User: What is the target, and where does the nanobody sit?

Target: MSEYIPIQCGLHDSYELACIRNLVDKVIWRGDDGQIHRHKLRFLTIEIKDGGEYLVAADQDGIPFHIRLDRIESMPPGHQKA

Starting nanobody: QVQLVETGGGLVQPGGSLRLSCTASGFTIIEYFMNWVRQAPGKGLEWLSSIYGINNIILYADSVKGRFTISRDNAKNTLYLQMNSLQPDDTAVYFCAKWELTDYGPASSYWGQGTQVTVSS

This is the structural model for those sequences.
């Protein structure tokens, strides 16, 4: 399991806002299984655990996911690159 | 040992109400996604509702939103489902489930034996 690398503060804030608003968007990430996952998820909360930061999100069937922020390859909804 | 025991099922008339209970042992329910899931005769499993964490995150399937209410009593380590406005298509075995999370979905789950709910005249 690779060591967590903190993400940029502006990016983190965008994830927090998406969670507060319970937004739904496509999330793309590299899982602990080494594979790329692609799901439409409702953003629920950011959780700090075991030295890392995680997105807690769920799909339309209520299946929850616990995703390290530094492994997400998509952008959170509403985040703009300069 | 992880154990989940559902109670509160029974026969009810259309439009009626029931409250299901799920008592957990071997773990603390506030620390996990706790879920209600049902299986109608001849159908697959249908997720209904979840509750998670000290922040009290609650989710409902669209099919039960507004009619069902999930709650918990952390001192009794017990999960509840208040079911109102029941109709015949709510007839099913109702299960309480604990999910352990990974970044590709639940890695394992623990289930109770289920409690039968029958909505009929």

Model: The target is Rof, a transcriptional antiterminator from Amphritea. The site is mostly strands, including Trp29, His37, Leu44, Glu47 and Gly62 through Ile67, beside a loop carrying Asp32 and Asp33. Numbering runs sequentially along each chain, not by an antibody scheme. Every structure and binding effect here is computed rather than measured.

User: What does mutating the binder's tyrosine 104 to tryptophan do?

Model: It is predicted to be harmful. Tyr104, in CDR3, rests against target His37, whereas the tryptophan candidate cannot be placed reliably. The larger ring may not fit there.

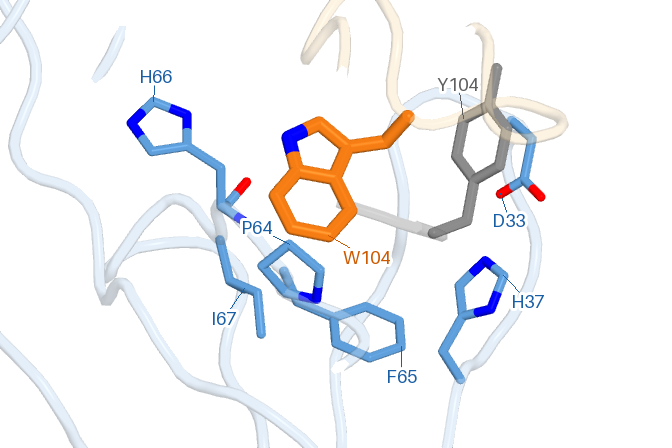
Tyrosine 104 to tryptophan near target His37 and Phe65, with the old side chain gray, the new one orange and target residues blue. Dashes in these pictures mark polar contacts in a single prediction; the text counts only contacts that most of the models share.

User: How about phenylalanine 33 to leucine, aspartate 103 to glutamate and proline 106 to arginine?

Model: Together they are predicted to be harmful. Phe33, in CDR1, lies against target Leu44, Val56 and Pro64. In CDR3, Asp103 hydrogen-bonds to target Trp29 and Asp32, and Pro106 meets Ile63 and Pro64. No dependable arrangement emerges for the candidate, and no single mutation can be blamed.

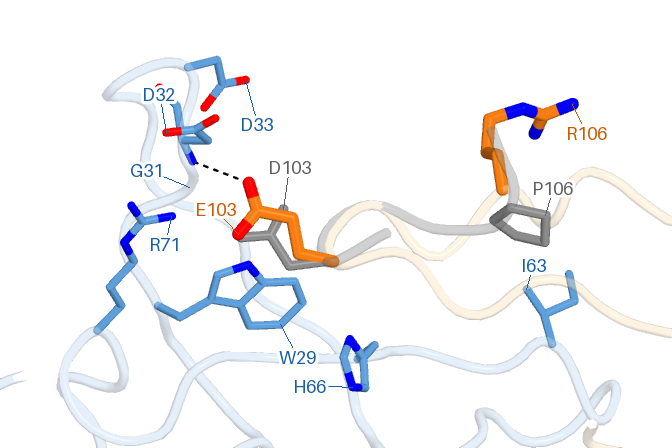
Aspartate 103 to glutamate and proline 106 to arginine, near target Trp29, Asp32 and Ile63.

User: And aspartate 103 to histidine?

Model: This is predicted to be harmless but no gain, so the starting design remains the incumbent. Histidine keeps the backbone hydrogen bond to target Trp29, bonds to Asp32 and touches Tyr54, while binder Tyr104 gains target Gly31. Removing the negative charge beside Asp32 brings no evident net benefit.

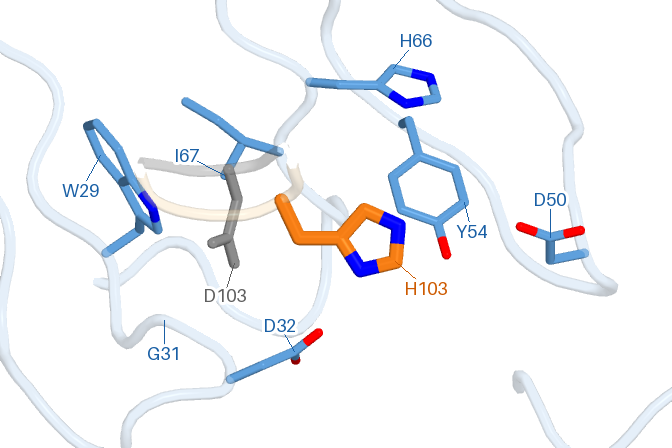
Aspartate 103 to histidine, near target Trp29, Asp32 and Tyr54.

User: What about leucine 59 to glutamate?

Model: That mutation is predicted to be harmful. Leu59, in CDR2, leans on target Leu44, and with glutamate the binder's placement becomes uncertain. A charge probably suits that hydrophobic neighbor poorly.

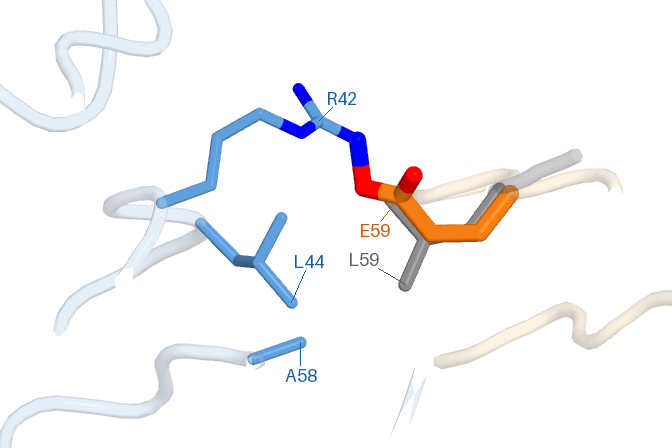
Leucine 59 to glutamate, near target Arg42, Leu44 and Ala58.

User: Tyrosine 52 to threonine?

Model: Threonine is predicted to be harmful here. Tyr52, in CDR2, both lies against target Glu47 and hydrogen-bonds to it. The candidate has no trustworthy placement, perhaps because threonine is too short to reach.

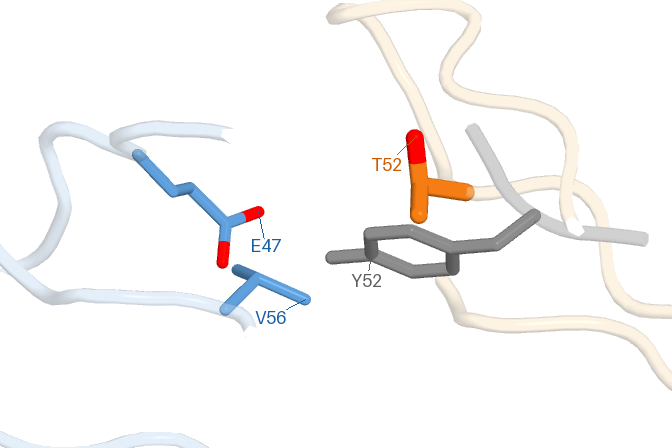
Tyrosine 52 to threonine, near target Glu47 and Val56.

User: And tyrosine 52 to serine?

Model: It too is predicted to be harmful, and the complex is again unsettled. A hydroxyl apparently does not suffice without the ring that carries it toward target Glu47.

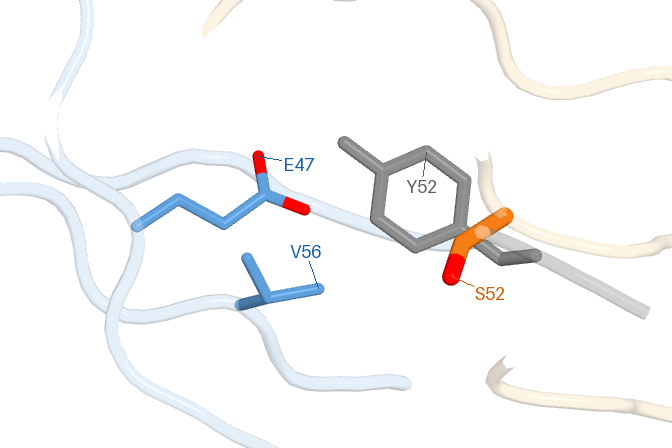
Tyrosine 52 to serine, near target Glu47 and Val56.

User: What about phenylalanine 33 to tryptophan?

Model: This is predicted to be very helpful, and the candidate becomes the incumbent. Trp33 keeps target Leu44 and Pro64, gives up Val56 and adds a hydrogen bond to His66, which binder Tyr52 now touches too. The indole plausibly suits this spot by offering both a broad hydrophobic face and a hydrogen-bond donor. The gain comes despite losses in CDR3: Leu101 and Thr102 let go of target His66, and Asp103 of Ile67.

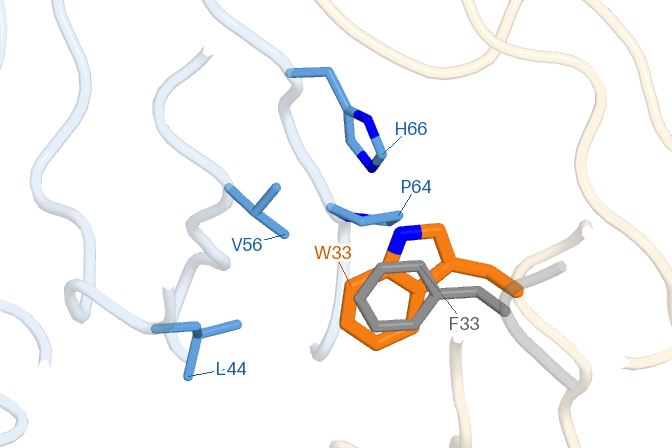
Phenylalanine 33 to tryptophan, near target Leu44, Pro64 and His66.

User: Tryptophan 33 to methionine, aspartate 103 to lysine and tyrosine 104 to histidine?

Model: The combination is predicted to be very harmful, and yields no credible complex. It removes the indole bonding to target His66, reverses a charge that forms a salt bridge with target Arg71 in the incumbent, and changes the ring against Asp33 and His37. Their separate costs are unknown.

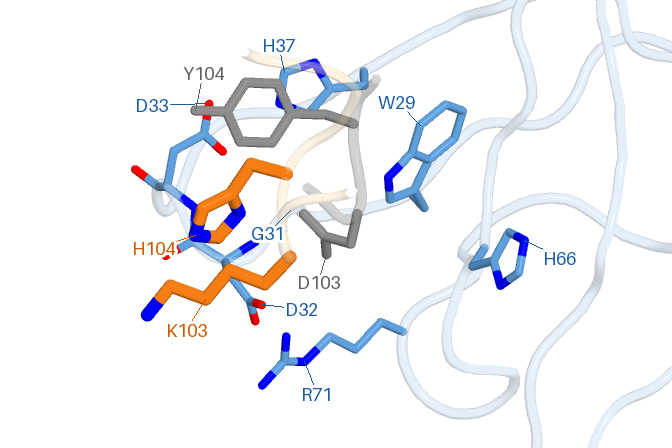
Aspartate 103 to lysine and tyrosine 104 to histidine, overlaid on the incumbent's pose near target Asp32, His37 and Arg71.

User: What does tyrosine 52 to threonine do with Trp33 present?

Model: Here it is predicted to be very harmful. Tyr52 now contacts target His66 as well as Glu47, so there may be more to lose, and the candidate finds no clear position on the target.

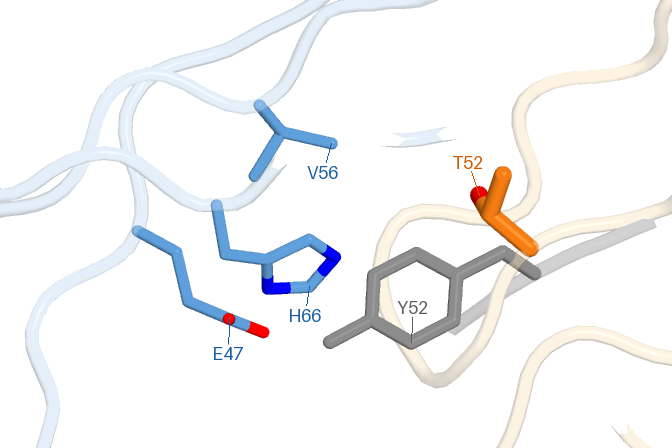
Tyrosine 52 to threonine, overlaid on the incumbent's pose near target Glu47 and His66.

User: Proline 106 to valine?

Model: Valine is predicted to be helpful, and joins Trp33 in the incumbent. Both the old and new residues sit against target Ile63, so the contacts do not explain the gain.

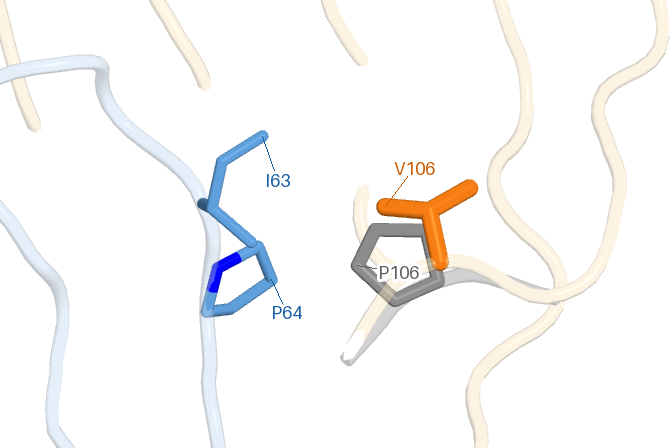
Proline 106 to valine, near target Ile63 and Pro64.

User: How about tyrosine 104 to serine?

Model: That is predicted to be very harmful. Tyrosine presses against target Asp33 and His37, while serine only grazes His37 and Phe65. Binder Leu101 regains target His66, but this seemingly cannot offset the lost ring.

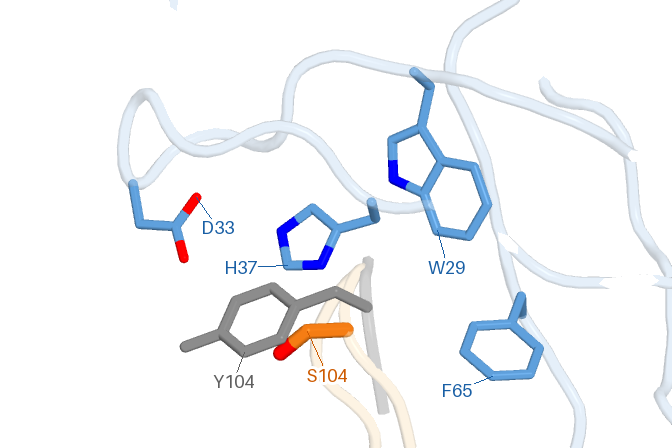
Tyrosine 104 to serine, near target Asp33, His37 and Phe65.

User: Aspartate 103 to proline?

Model: Proline is predicted to be very harmful. The hydrogen bonds to target Trp29 and Asp32 vanish, leaving faint contact with Trp29 and Phe65 through Ile67. That loss probably outweighs the new contacts of binder Leu101 with target His66, and of binder Tyr104 with target Gly31 and Asp32.

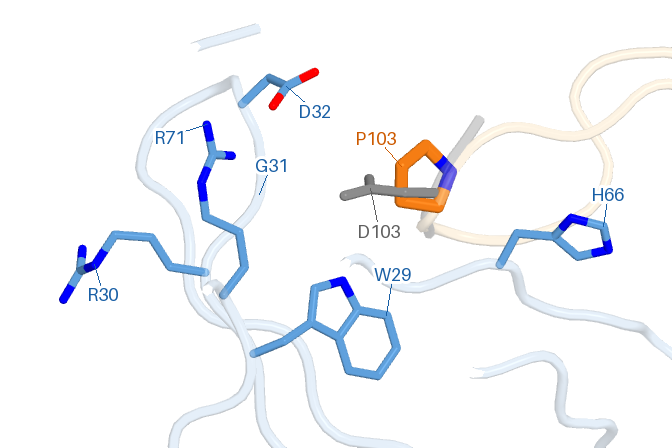
Aspartate 103 to proline, near target Trp29, Gly31 and Asp32.

User: What about tryptophan 33 to leucine, tyrosine 52 to isoleucine and leucine 59 to valine?

Model: As a set, they are predicted to be very harmful, and the binder cannot be positioned with confidence. All three side chains shrink around target Leu44 and Glu47, and the groups bonding to His66 and Glu47 disappear. The individual effects cannot be separated.

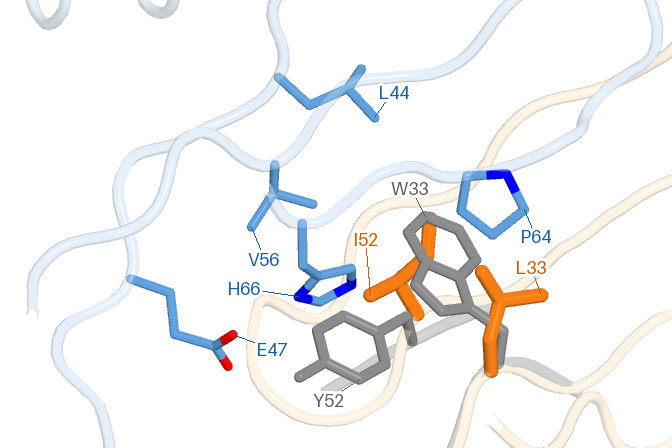
Tyrosine 52 to isoleucine and tryptophan 33 to leucine, overlaid on the incumbent's pose near target Leu44, Glu47 and His66.

User: Tyrosine 104 to asparagine?

Model: The swap is predicted to be harmful. Asparagine touches and hydrogen-bonds to target His37 but loses Asp33, while binder Leu101 picks up target His66. A small polar group seems only a partial substitute for the ring.

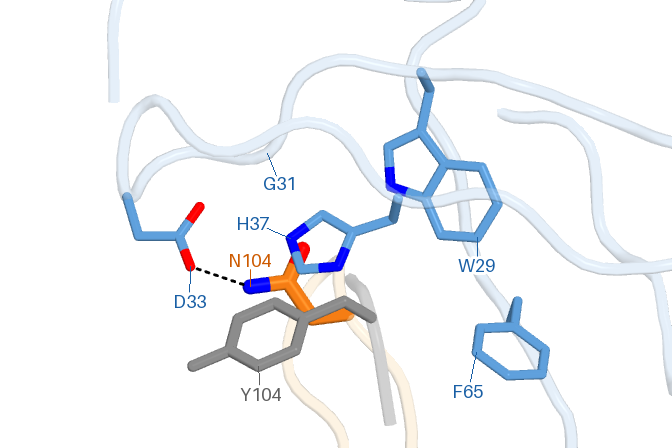
Tyrosine 104 to asparagine, near target Asp33 and His37.

User: And aspartate 103 to isoleucine?

Model: This candidate's mutation is predicted to be very harmful. Isoleucine rests on target Asp32 without the hydrogen bonds to it or Trp29, although binder Leu101 again reaches target His66. Since histidine bonds to both and is tolerated in the starting design, those bonds probably matter more than the charge.

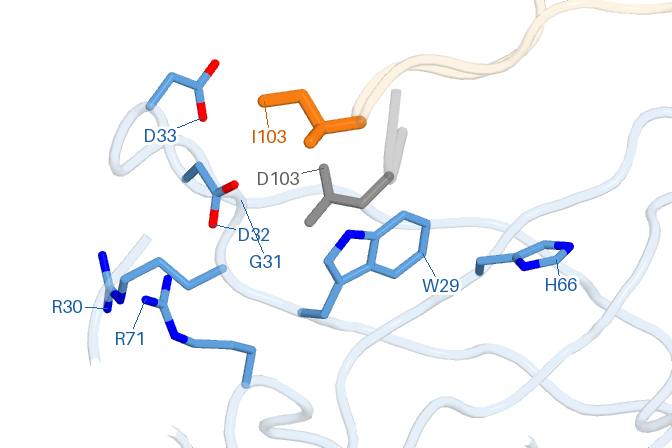
Aspartate 103 to isoleucine, near target Trp29, Gly31 and Asp32.

User: Tyrosine 104 to histidine?

Model: Histidine is predicted to be harmless, an even trade, so the incumbent keeps tyrosine. His104 still lies against target Asp33 and His37 and adds a hydrogen bond to Asp32, with which binder Asp103 also gains a backbone bond. A single aromatic ring appears to fit here.

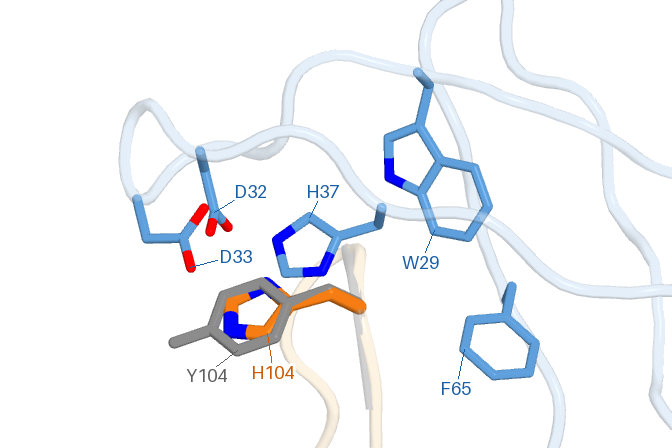
Tyrosine 104 to histidine, near target Asp32, Asp33 and His37.

User: What about threonine 28 to proline, leucine 101 to isoleucine and tyrosine 104 to serine?

Model: Together they are predicted to be helpful, and all three enter the incumbent. Position 28, in CDR1, has no lasting target contact before or after. Leu101 touches only target Pro64, whereas Ile101 also reaches Phe65 and His66. Ser104 merely brushes target Asp33, His37 and Phe65.

Elsewhere, binder Thr102 recovers its backbone hydrogen bond with target His66, Tyr52 gains target Val56, and Asp103 shifts its packing from target Asp32 to Trp29. Serine alone is predicted to be very harmful, so closer pairing with the target strand may compensate, but no one mutation can take the credit.

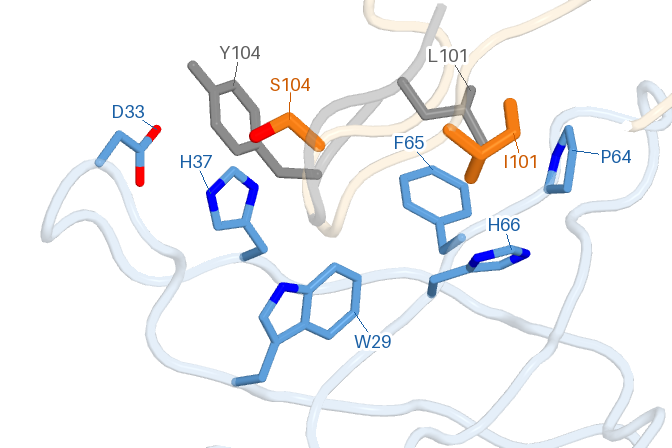
Tyrosine 104 to serine and leucine 101 to isoleucine, near target His37, Pro64, Phe65 and His66.

User: Which design is best overall?

Model: The one carrying Pro28, Trp33, Ile101, Ser104 and Val106. It is predicted to be far better than the start, with moderate confidence in its modelled interface.

Final nanobody: QVQLVETGGGLVQPGGSLRLSCTASGFPIIEYWMNWVRQAPGKGLEWLSSIYGINNIILYADSVKGRFTISRDNAKNTLYLQMNSLQPDDTAVYFCAKWEITDSGVASSYWGQGTQVTVSS

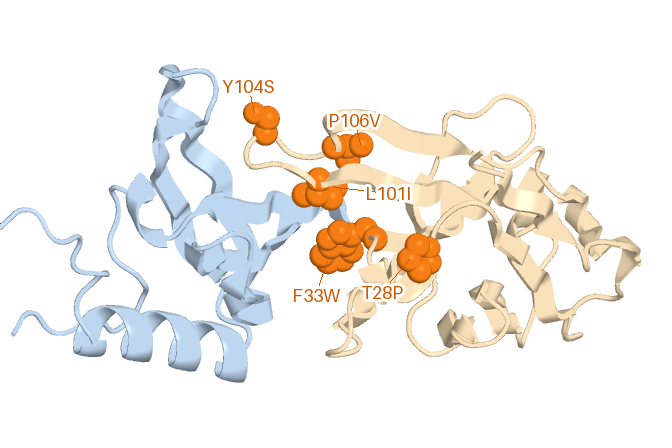
The whole final complex, with the target pale blue, the binder pale orange and side chains that differ from the start as orange spheres.

User: What does this target want from a binder?

Model: The predictions favor aromatic side chains that also hydrogen-bond: Trp33 over target Leu44 and Pro64, bonding to His66, and Tyr52 reaching target Glu47. In CDR3 they favor valine at 106 against target Ile63, and a polar residue at 103 that bonds to target Trp29 and Asp32. The best design also lays Ile101 and the Thr102 backbone along target Pro64 to His66. Binder Trp47, Ile57 and Trp99 add contacts but are untested.

The predictions argue against small side chains at 52, glutamate at 59, and proline or isoleucine at 103. At 104 they favor tyrosine or histidine over tryptophan, asparagine or serine as single changes, with serine succeeding only alongside Pro28 and Ile101.